# Swaps in a Minibinder for a Sigma-70 Factor

The starting design is a 75-residue minibinder that lays three helices against a DNA-directed RNA polymerase sigma-70 factor from Actinomycetes. All structures and outcomes here are computed, not measured, so real binding may differ.

Target sequence: MITAPDAFTAVFDAHYTEIHRYLGRRAGLDVAEDLAAETFLIAFRQRKLFDASVGEIRPWLYGIATNLLRRHRRAELRHYRALARTGPPPDDDGHDQRVVDRLTAGVTIARLAELLSRLSTGERDVVLLVAYAGLSYAEVAHALNVAEGTVASRLSRARTKMREALGVEA

Starting design: SDEEEENDFSPEIKEYLKKLIKKGKELFKEAWEKGDDKPIREYLKEEAKKLKPTKPDLYNIFKSQKKKVLKVLLN

Structure prediction before any mutation:
């Protein structure tokens, strides 16, 4: 279990990079080290409270990281505003012309950052845990301490907002 | 999946993270054995101040994940 020294160091070794990447994608690389460090310091101090019988390590770590992001929301919004000011993108890798790929090619990083900034905190958390961490809806529900139905409804609202902003009918 | 996600990082960032993880494991083990987490807390706080990514790193990180975010939002 993570209450032994070799077990905790294995958790740190296995998950630091993915937590750092998640935090960098959400709040920028300039704060990602600090937030990832704080995530694992909190996990270390709370290691005896983790109950493997009711949860998994990854959702637990992402829950800690996401709670830190909520406390550092100003940094996250500043990061999205900086991305929104990025100059015109190069022509992208537009060799693939599928409908989804055409839509993603037409959405700039600046536009996506703007749209993400308009989501509610709960909507953004759910979207980005799925997209950046690859968590299932059940794992997101565990990470955020909400019902799976809440995860589904937050995704549905986020999708409605995105489709309306891009002019895509549902 | 870990391989795809590591392609987001520049070689410099990847090497830095490897060094940080190696030292962090040593310090967490010491904190456990000695019952004192101050050295690891101070190490991680000081290391967090050293990484200063450029705009191209930030752009590349978002570029590689744009499709994943849009698939979640458009499906």
């Amino acid at each position: 279990m993570i209450t032994a020294p070799d077990a905790f160091t294995a958790v740190f070794d296995a998950h630091y990079t993915e937590i750092h990447r998640y935090l960098g994608r959400r709040a920028g690389l300039d704060v990602a080290e600090d937030l990832a460090a704080e995530t694992f310091l909190i996990a270390f101090r709370q290691r005896k409270l983790f109950d493997a019988s009711v949860g998994e390590i990854r959702p637990w770590l992402y829950g800690i990281a996401t709670n830190l992001l909520r406390r550092h929301r100003r940094a996250e919004l500043r990061h999205y505003r900086a991305l929104a000011r990025t100059g015109p993108p190069p022509d992208d890798d537009g060799h693939d012309q599928r409908v989804v790929d055409r839509l993603t090619a037409g959405v700039t990083i600046a536009r996506l950052a703007e749209l993400l900034s308009r989501l509610s905190t709960g909507e953004r958390d759910v979207v980005l845990l799925v997209a950046y961490a690859g968590l299932s809806y059940a794992e997101v529900a565990h990470a955020l301490n909400v019902a799976e139905g809440t995860v589904a409804s937050r995704l549905s609202r986020a999708r409605t907002k995105m489709r309306e902003a891009l002019g895509v009918e549902a | 999946s870990d391989e795809e996600e590591e392609n987001d990082f520049s070689p410099e960032i990847k090497e830095y993270l490897k060094k940080l993880i190696k030292k962090g494991k040593e310090l967490f083990k010491e904190a456990w054995e000695k019952g004192d987490d101050k050295p690891i807390r101070e190490y991680l706080k000081e290391e967090a101040k050293k990484l200063k990514p450029t705009k191209p790193d930030l752009y590349n990180i978002f570029k590689s994940q744009k499709k994943k975010v849009l698939k979640v939002l458009l499906n």

Binder helix 1 sets F28 and W32 against an aromatic patch around target F44. Helix 2 follows the target helix bearing E33 and L41, while helix 3 reaches hydrophobic target residues such as I109, L112 and V127. Each trial makes one swap in the parent, the best binder design so far.

## Trial 1: Y16→R

Would I regret ordering Y16→R, binding-wise?

Prediction: No, modelled binding improves greatly. On helix 1, the binder's tyrosine only rests against target E33, whereas arginine forms a salt bridge with it. This pairing of opposite charges probably drives the gain. The variant becomes the parent.

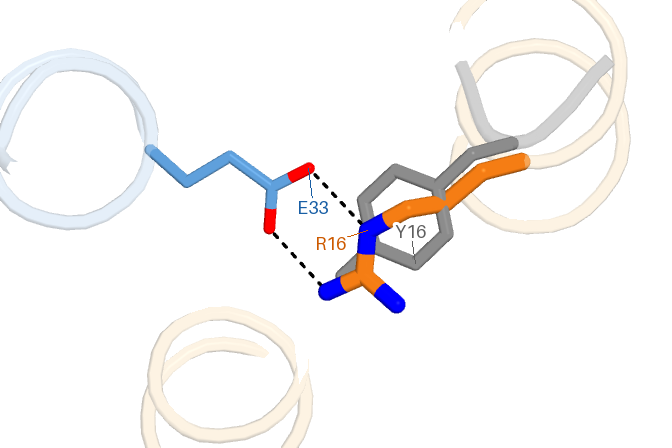
Y16→R beside target E33, with the old side chain gray, the new one orange and target residues blue. The close-ups each come from a single predicted structure, whose polar contacts are dashed; some don't hold up in repeat predictions, and the text doesn't count them.

## Trial 2: L20→Q

Does L20→Q compromise binding relative to the parent?

Prediction: No, it is expected to match the parent, which stays. The helix 1 leucine lies against target Y16, while glutamine hydrogen-bonds to target Y16 and E33. These bonds may offset packing lost elsewhere, at target F12 and L41.

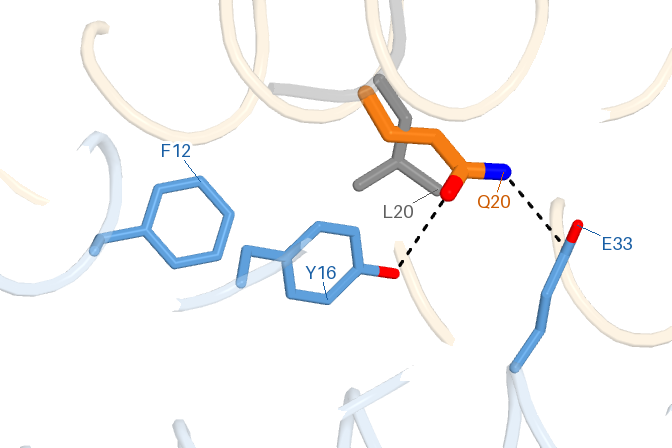
L20→Q with target F12, Y16 and E33.

## Trial 3: I61→L

For binding, is I61→L an improvement or a regression?

Prediction: Neither; it is computed to be on par and is not kept. On helix 3, leucine loses isoleucine's contact with target R21 but still meets G24, R25 and L29, so either isomer appears to fit.

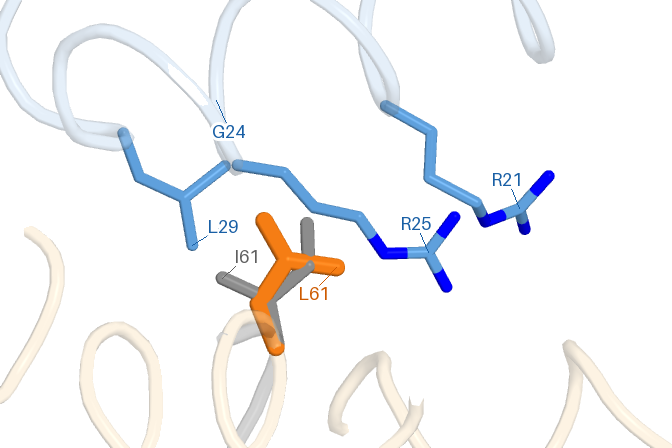
I61→L with target R21, G24, R25 and L29.

## Trial 4: L44→R

Is the L44→R variant worse at binding than the parent?

Prediction: Yes, far worse in the model, so leucine stays. From helix 2, it covers hydrophobic target A37 and L41. Arginine gives up L41 and forms salt bridges with target D34 and E38. These apparently cannot repay the cost of putting a charge on a nonpolar patch.

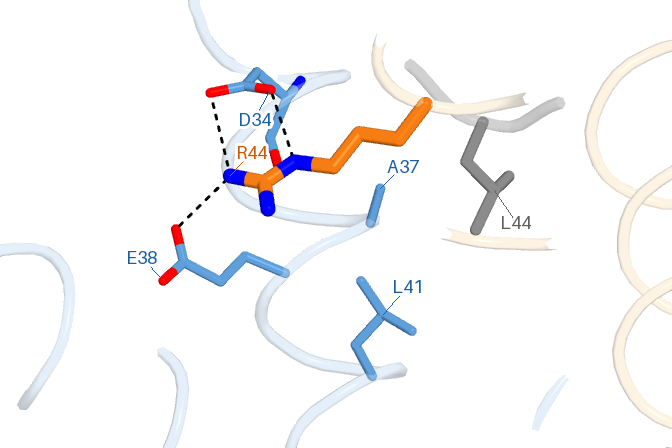
L44→R with target D34, A37, E38 and L41.

## Trial 5: L73→F

If L73→F were made, would binding suffer?

Prediction: No, it is expected to hold steady, and the parent stands. Leucine, near the end of helix 3, touches target V127, A158 and M162. Phenylalanine also reaches target L116, L119 and R159, but broader contact brings no clear benefit.

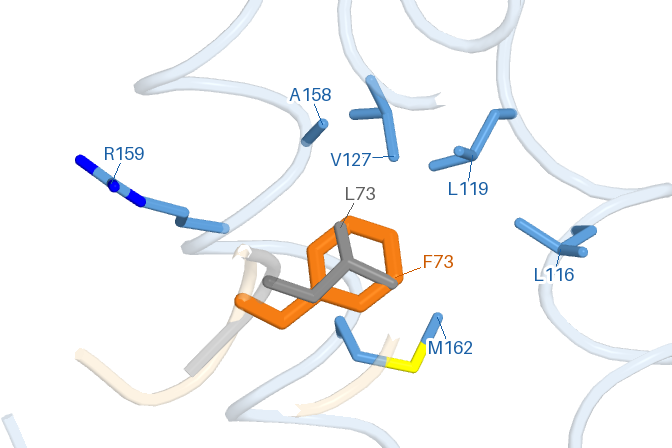
L73→F with target L116, L119, V127, A158, R159 and M162.

## Trial 6: P56→K

Would I regret ordering P56→K, binding-wise?

Prediction: No, computed binding improves. Neither residue holds a consistent contact with the target, so contacts do not explain the gain. Replacing rigid proline may let helix 3 settle more favorably. The new parent carries R16 and K56.

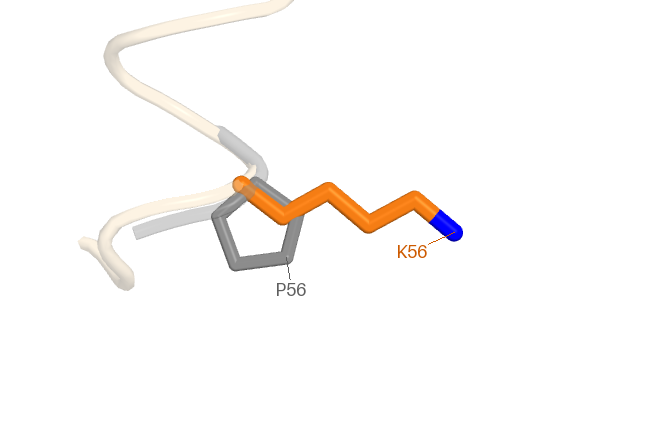
P56→K, with no target residue near enough to draw.

## Trial 7: I61→L

With binder K56 in place, does I61→L compromise binding?

Prediction: No, modelled binding matches the parent's, and isoleucine stays. Leucine again loses target R21 while preserving the other packing and the backbone hydrogen bond to target R25.

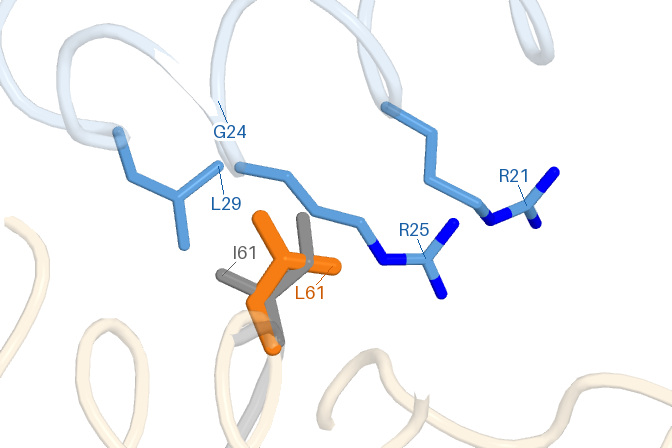
I61→L among target R21, G24, R25 and L29.

## Trial 8: D37→E

Is D37→E a step forward or back for binding?

Prediction: Neither; the model puts it level with the parent, which stays. On helix 2, aspartate leans on target F44, while the longer glutamate forms a salt bridge with target R45 instead. The exchange seems roughly even.

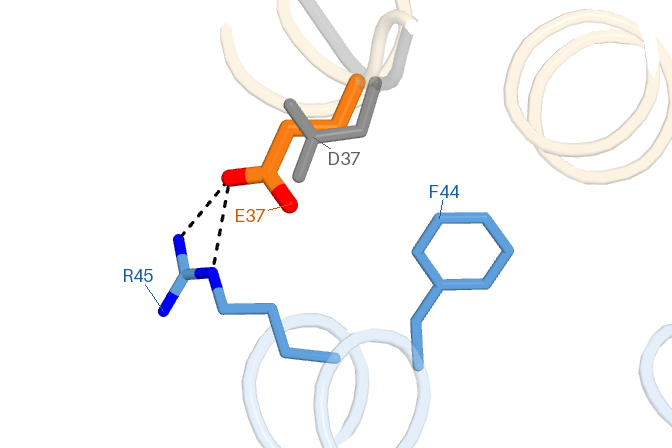
D37→E with target F44 and R45.

## Trial 9: K25→P

Does the K25→P variant bind worse than the parent?

Prediction: Yes, it is computed to be far worse and is dropped. Lysine lies along target T9, F12 and D13, forming a salt bridge with D13. Proline loses that bridge and, lacking a backbone amide hydrogen, probably distorts helix 1 too.

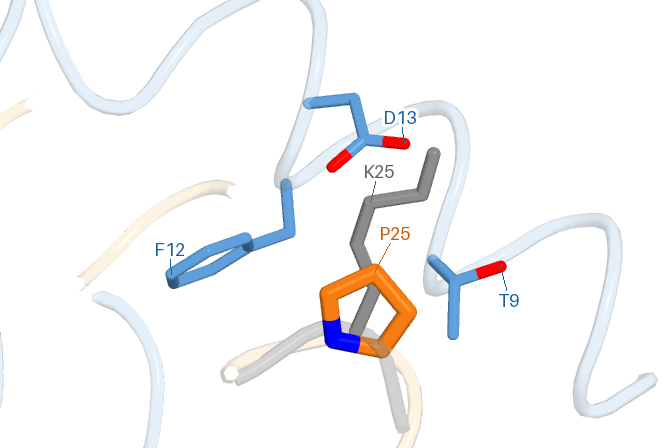
K25→P with target T9, F12 and D13.

## Trial 10: R41→Y

Would binding suffer with R41→Y?

Prediction: No, modelled binding holds, and the parent is unchanged. Both helix 2 residues press against target L41. Tyrosine removes a positive charge near target R45, but any relief may be offset by packing lost elsewhere.

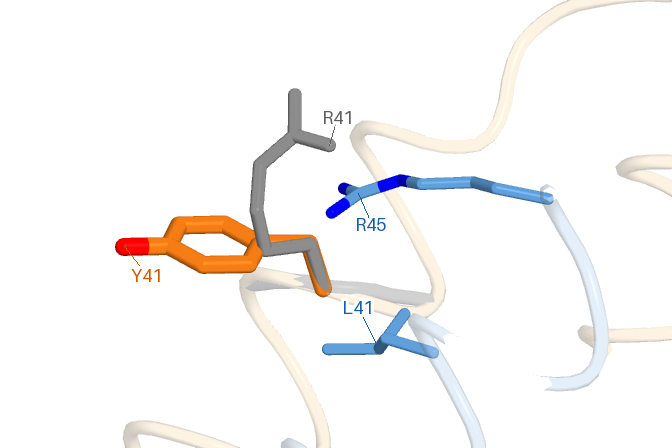
R41→Y with target L41 and R45.

## Trial 11: E47→Q

As far as binding goes, would I regret ordering E47→Q?

Prediction: Not really; expected binding is about the same, and glutamate stays. Both side chains only graze target E33 from helix 2, suggesting that the charge here matters little.

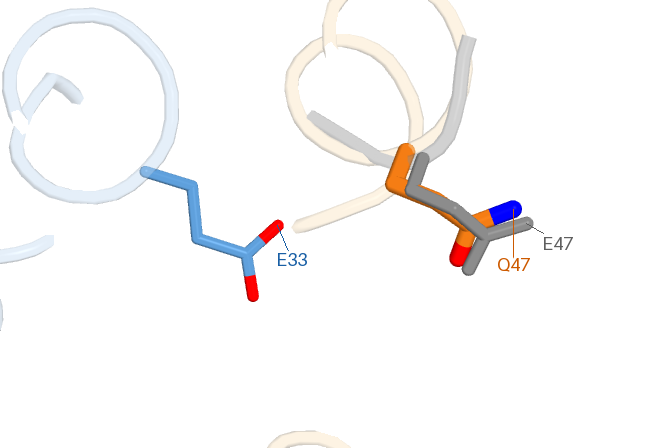
E47→Q with target E33.

## Trial 12: L73→V

Does L73→V weaken binding relative to the parent?

Prediction: No, they match in the model, so leucine remains. The smaller valine keeps target V127 and M162 but no longer reaches A158. Taken with phenylalanine, this suggests the site accepts hydrophobic residues of varied size.

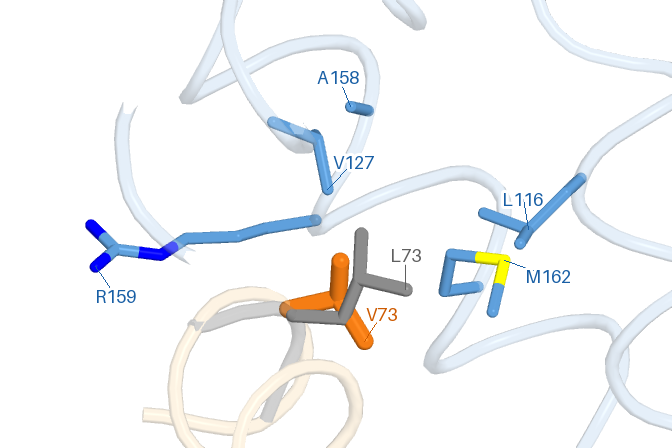
L73→V with target L116, V127, A158, R159 and M162.

## Trial 13: F28→Y

In binding terms, is F28→Y an improvement or a regression?

Prediction: Neither; computed binding is on par, and the swap is set aside. Tyrosine retains phenylalanine's contacts with target F8, F12, F40, L41 and F44, adding hydrogen bonds to the backbone of F40 and L41. These may only repay the cost of burying a hydroxyl.

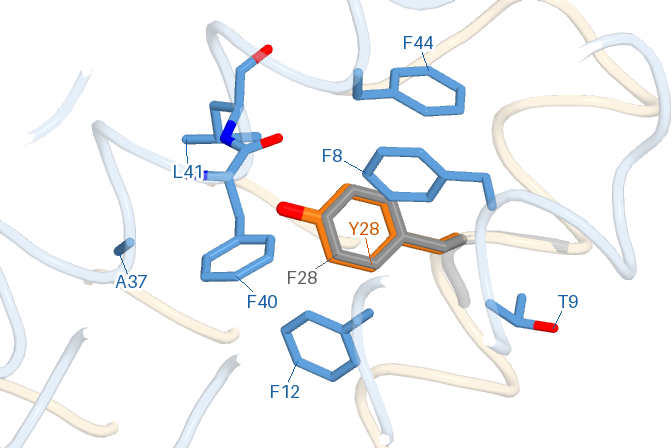
F28→Y with target F8, F12, F40, L41 and F44.

## Trial 14: E47→L

Is the E47→L variant a poorer binder than the parent?

Prediction: Yes, far poorer as modelled, so it is dropped. Leucine packs against target E33, which glutamate only brushes, while binder D37 and R41 lose their packing with target F44 and L41. Since glutamine is tolerated, lost charge is an unlikely cause; a nonpolar group here may shift helix 2.

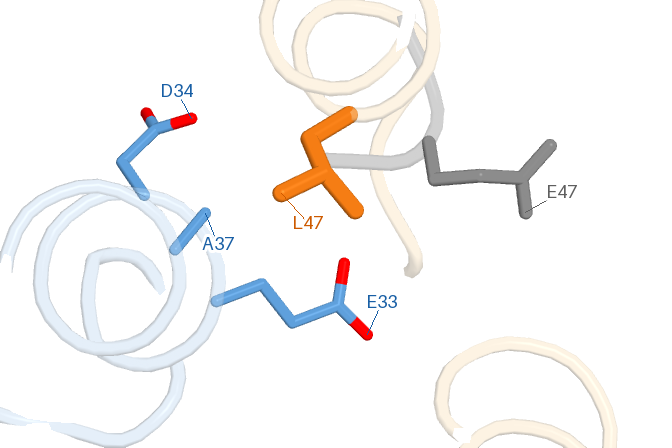
E47→L with target E33, D34 and A37.

## Trial 15: A48→L

If A48→L were made, would binding suffer?

Prediction: Yes, it is expected to suffer, and alanine stays. On helix 2, alanine nestles against target E33 and D34, while leucine keeps only D34. Binder E47 also ends up near the like-charged target E33, suggesting that extra bulk disturbs a close fit.

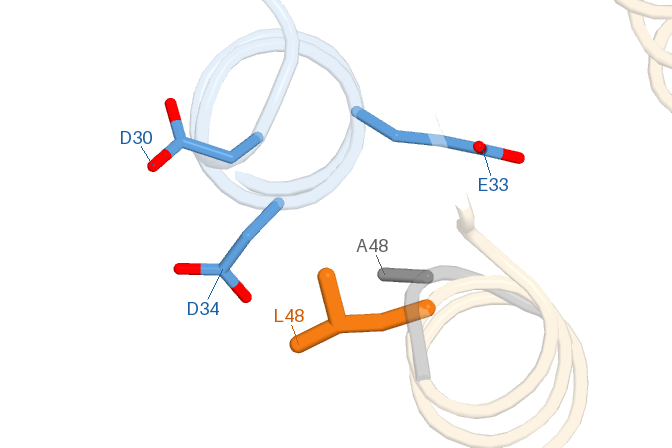
A48→L with target D30, E33 and D34.

## Trial 16: K66→R

Is K66→R a swap I'd regret, binding-wise?

Prediction: Not really; modelled binding is essentially unchanged, and lysine stays. Both helix 3 residues lie against target I109 and L112 and hydrogen-bond to the backbone of V107. Arginine also bonds to the backbone of target T104, but seems to do much the same job.

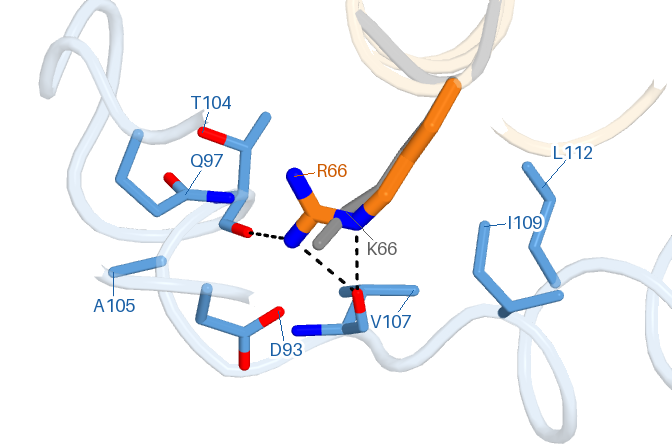
K66→R with target T104, V107, I109 and L112.

## Trial 17: K29→M

Does K29→M compromise binding?

Prediction: No, it is computed to match the parent, which is retained. On helix 1, lysine's salt bridge with target D6 gives way to methionine's packing against target P5 and T9, apparently a fair trade.

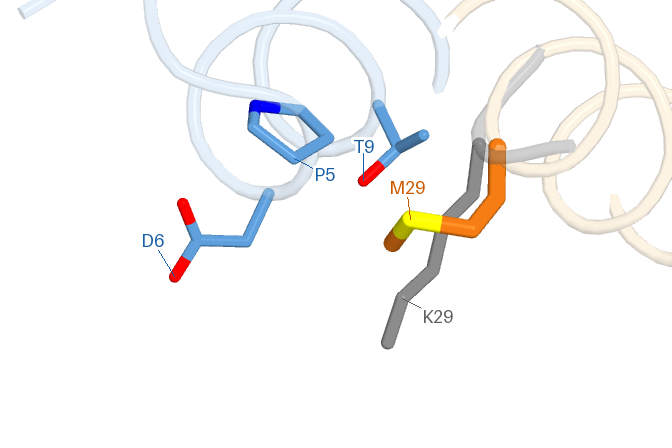
K29→M with target P5, D6 and T9.

## Trial 18: R41→P

For binding, is R41→P an improvement or a regression?

Prediction: A regression in the model, so arginine stays. Proline still touches target L41 and removes the like charge near target R45, so contacts do not explain the decline. Because tyrosine is tolerated, strain in helix 2 is the likelier cause.

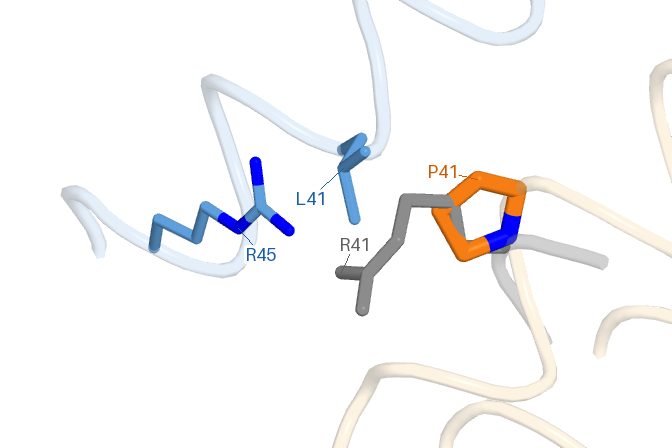
R41→P with target L41 and R45.

## The resulting design

The best design is Y16→R/P56→K. It is predicted to bind far better than the start, with a confidently modelled interface.

Final sequence: SDEEEENDFSPEIKERLKKLIKKGKELFKEAWEKGDDKPIREYLKEEAKKLKPTKKDLYNIFKSQKKKVLKVLLN

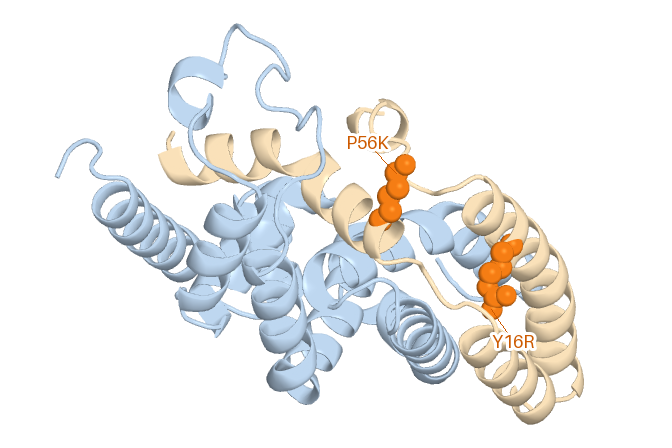
The final complex, with the target pale blue, the binder pale orange and the side chains of Y16→R/P56→K as orange spheres.

## What this target wants

The predictions favor a hydrophobic core edged with complementary charges. On helix 1, aromatic F28 and W32 cover the patch around target F44, while positive R16 and K25 pair with target E33 and D13. Helix 2 does best with nonpolar L44, small A48 and a polar residue at 47. On helix 3, F62, V69 and L73 supply hydrophobic packing, with latitude in size at 73. A long, basic side chain suits binder position 66, and lysine is favored over proline at 56.

The predictions argue against proline at binder positions 25 and 41, arginine at 44, and leucine at 47 or 48. Extra hydrogen bonds or salt bridges do not reliably improve predicted binding, especially when they displace existing packing.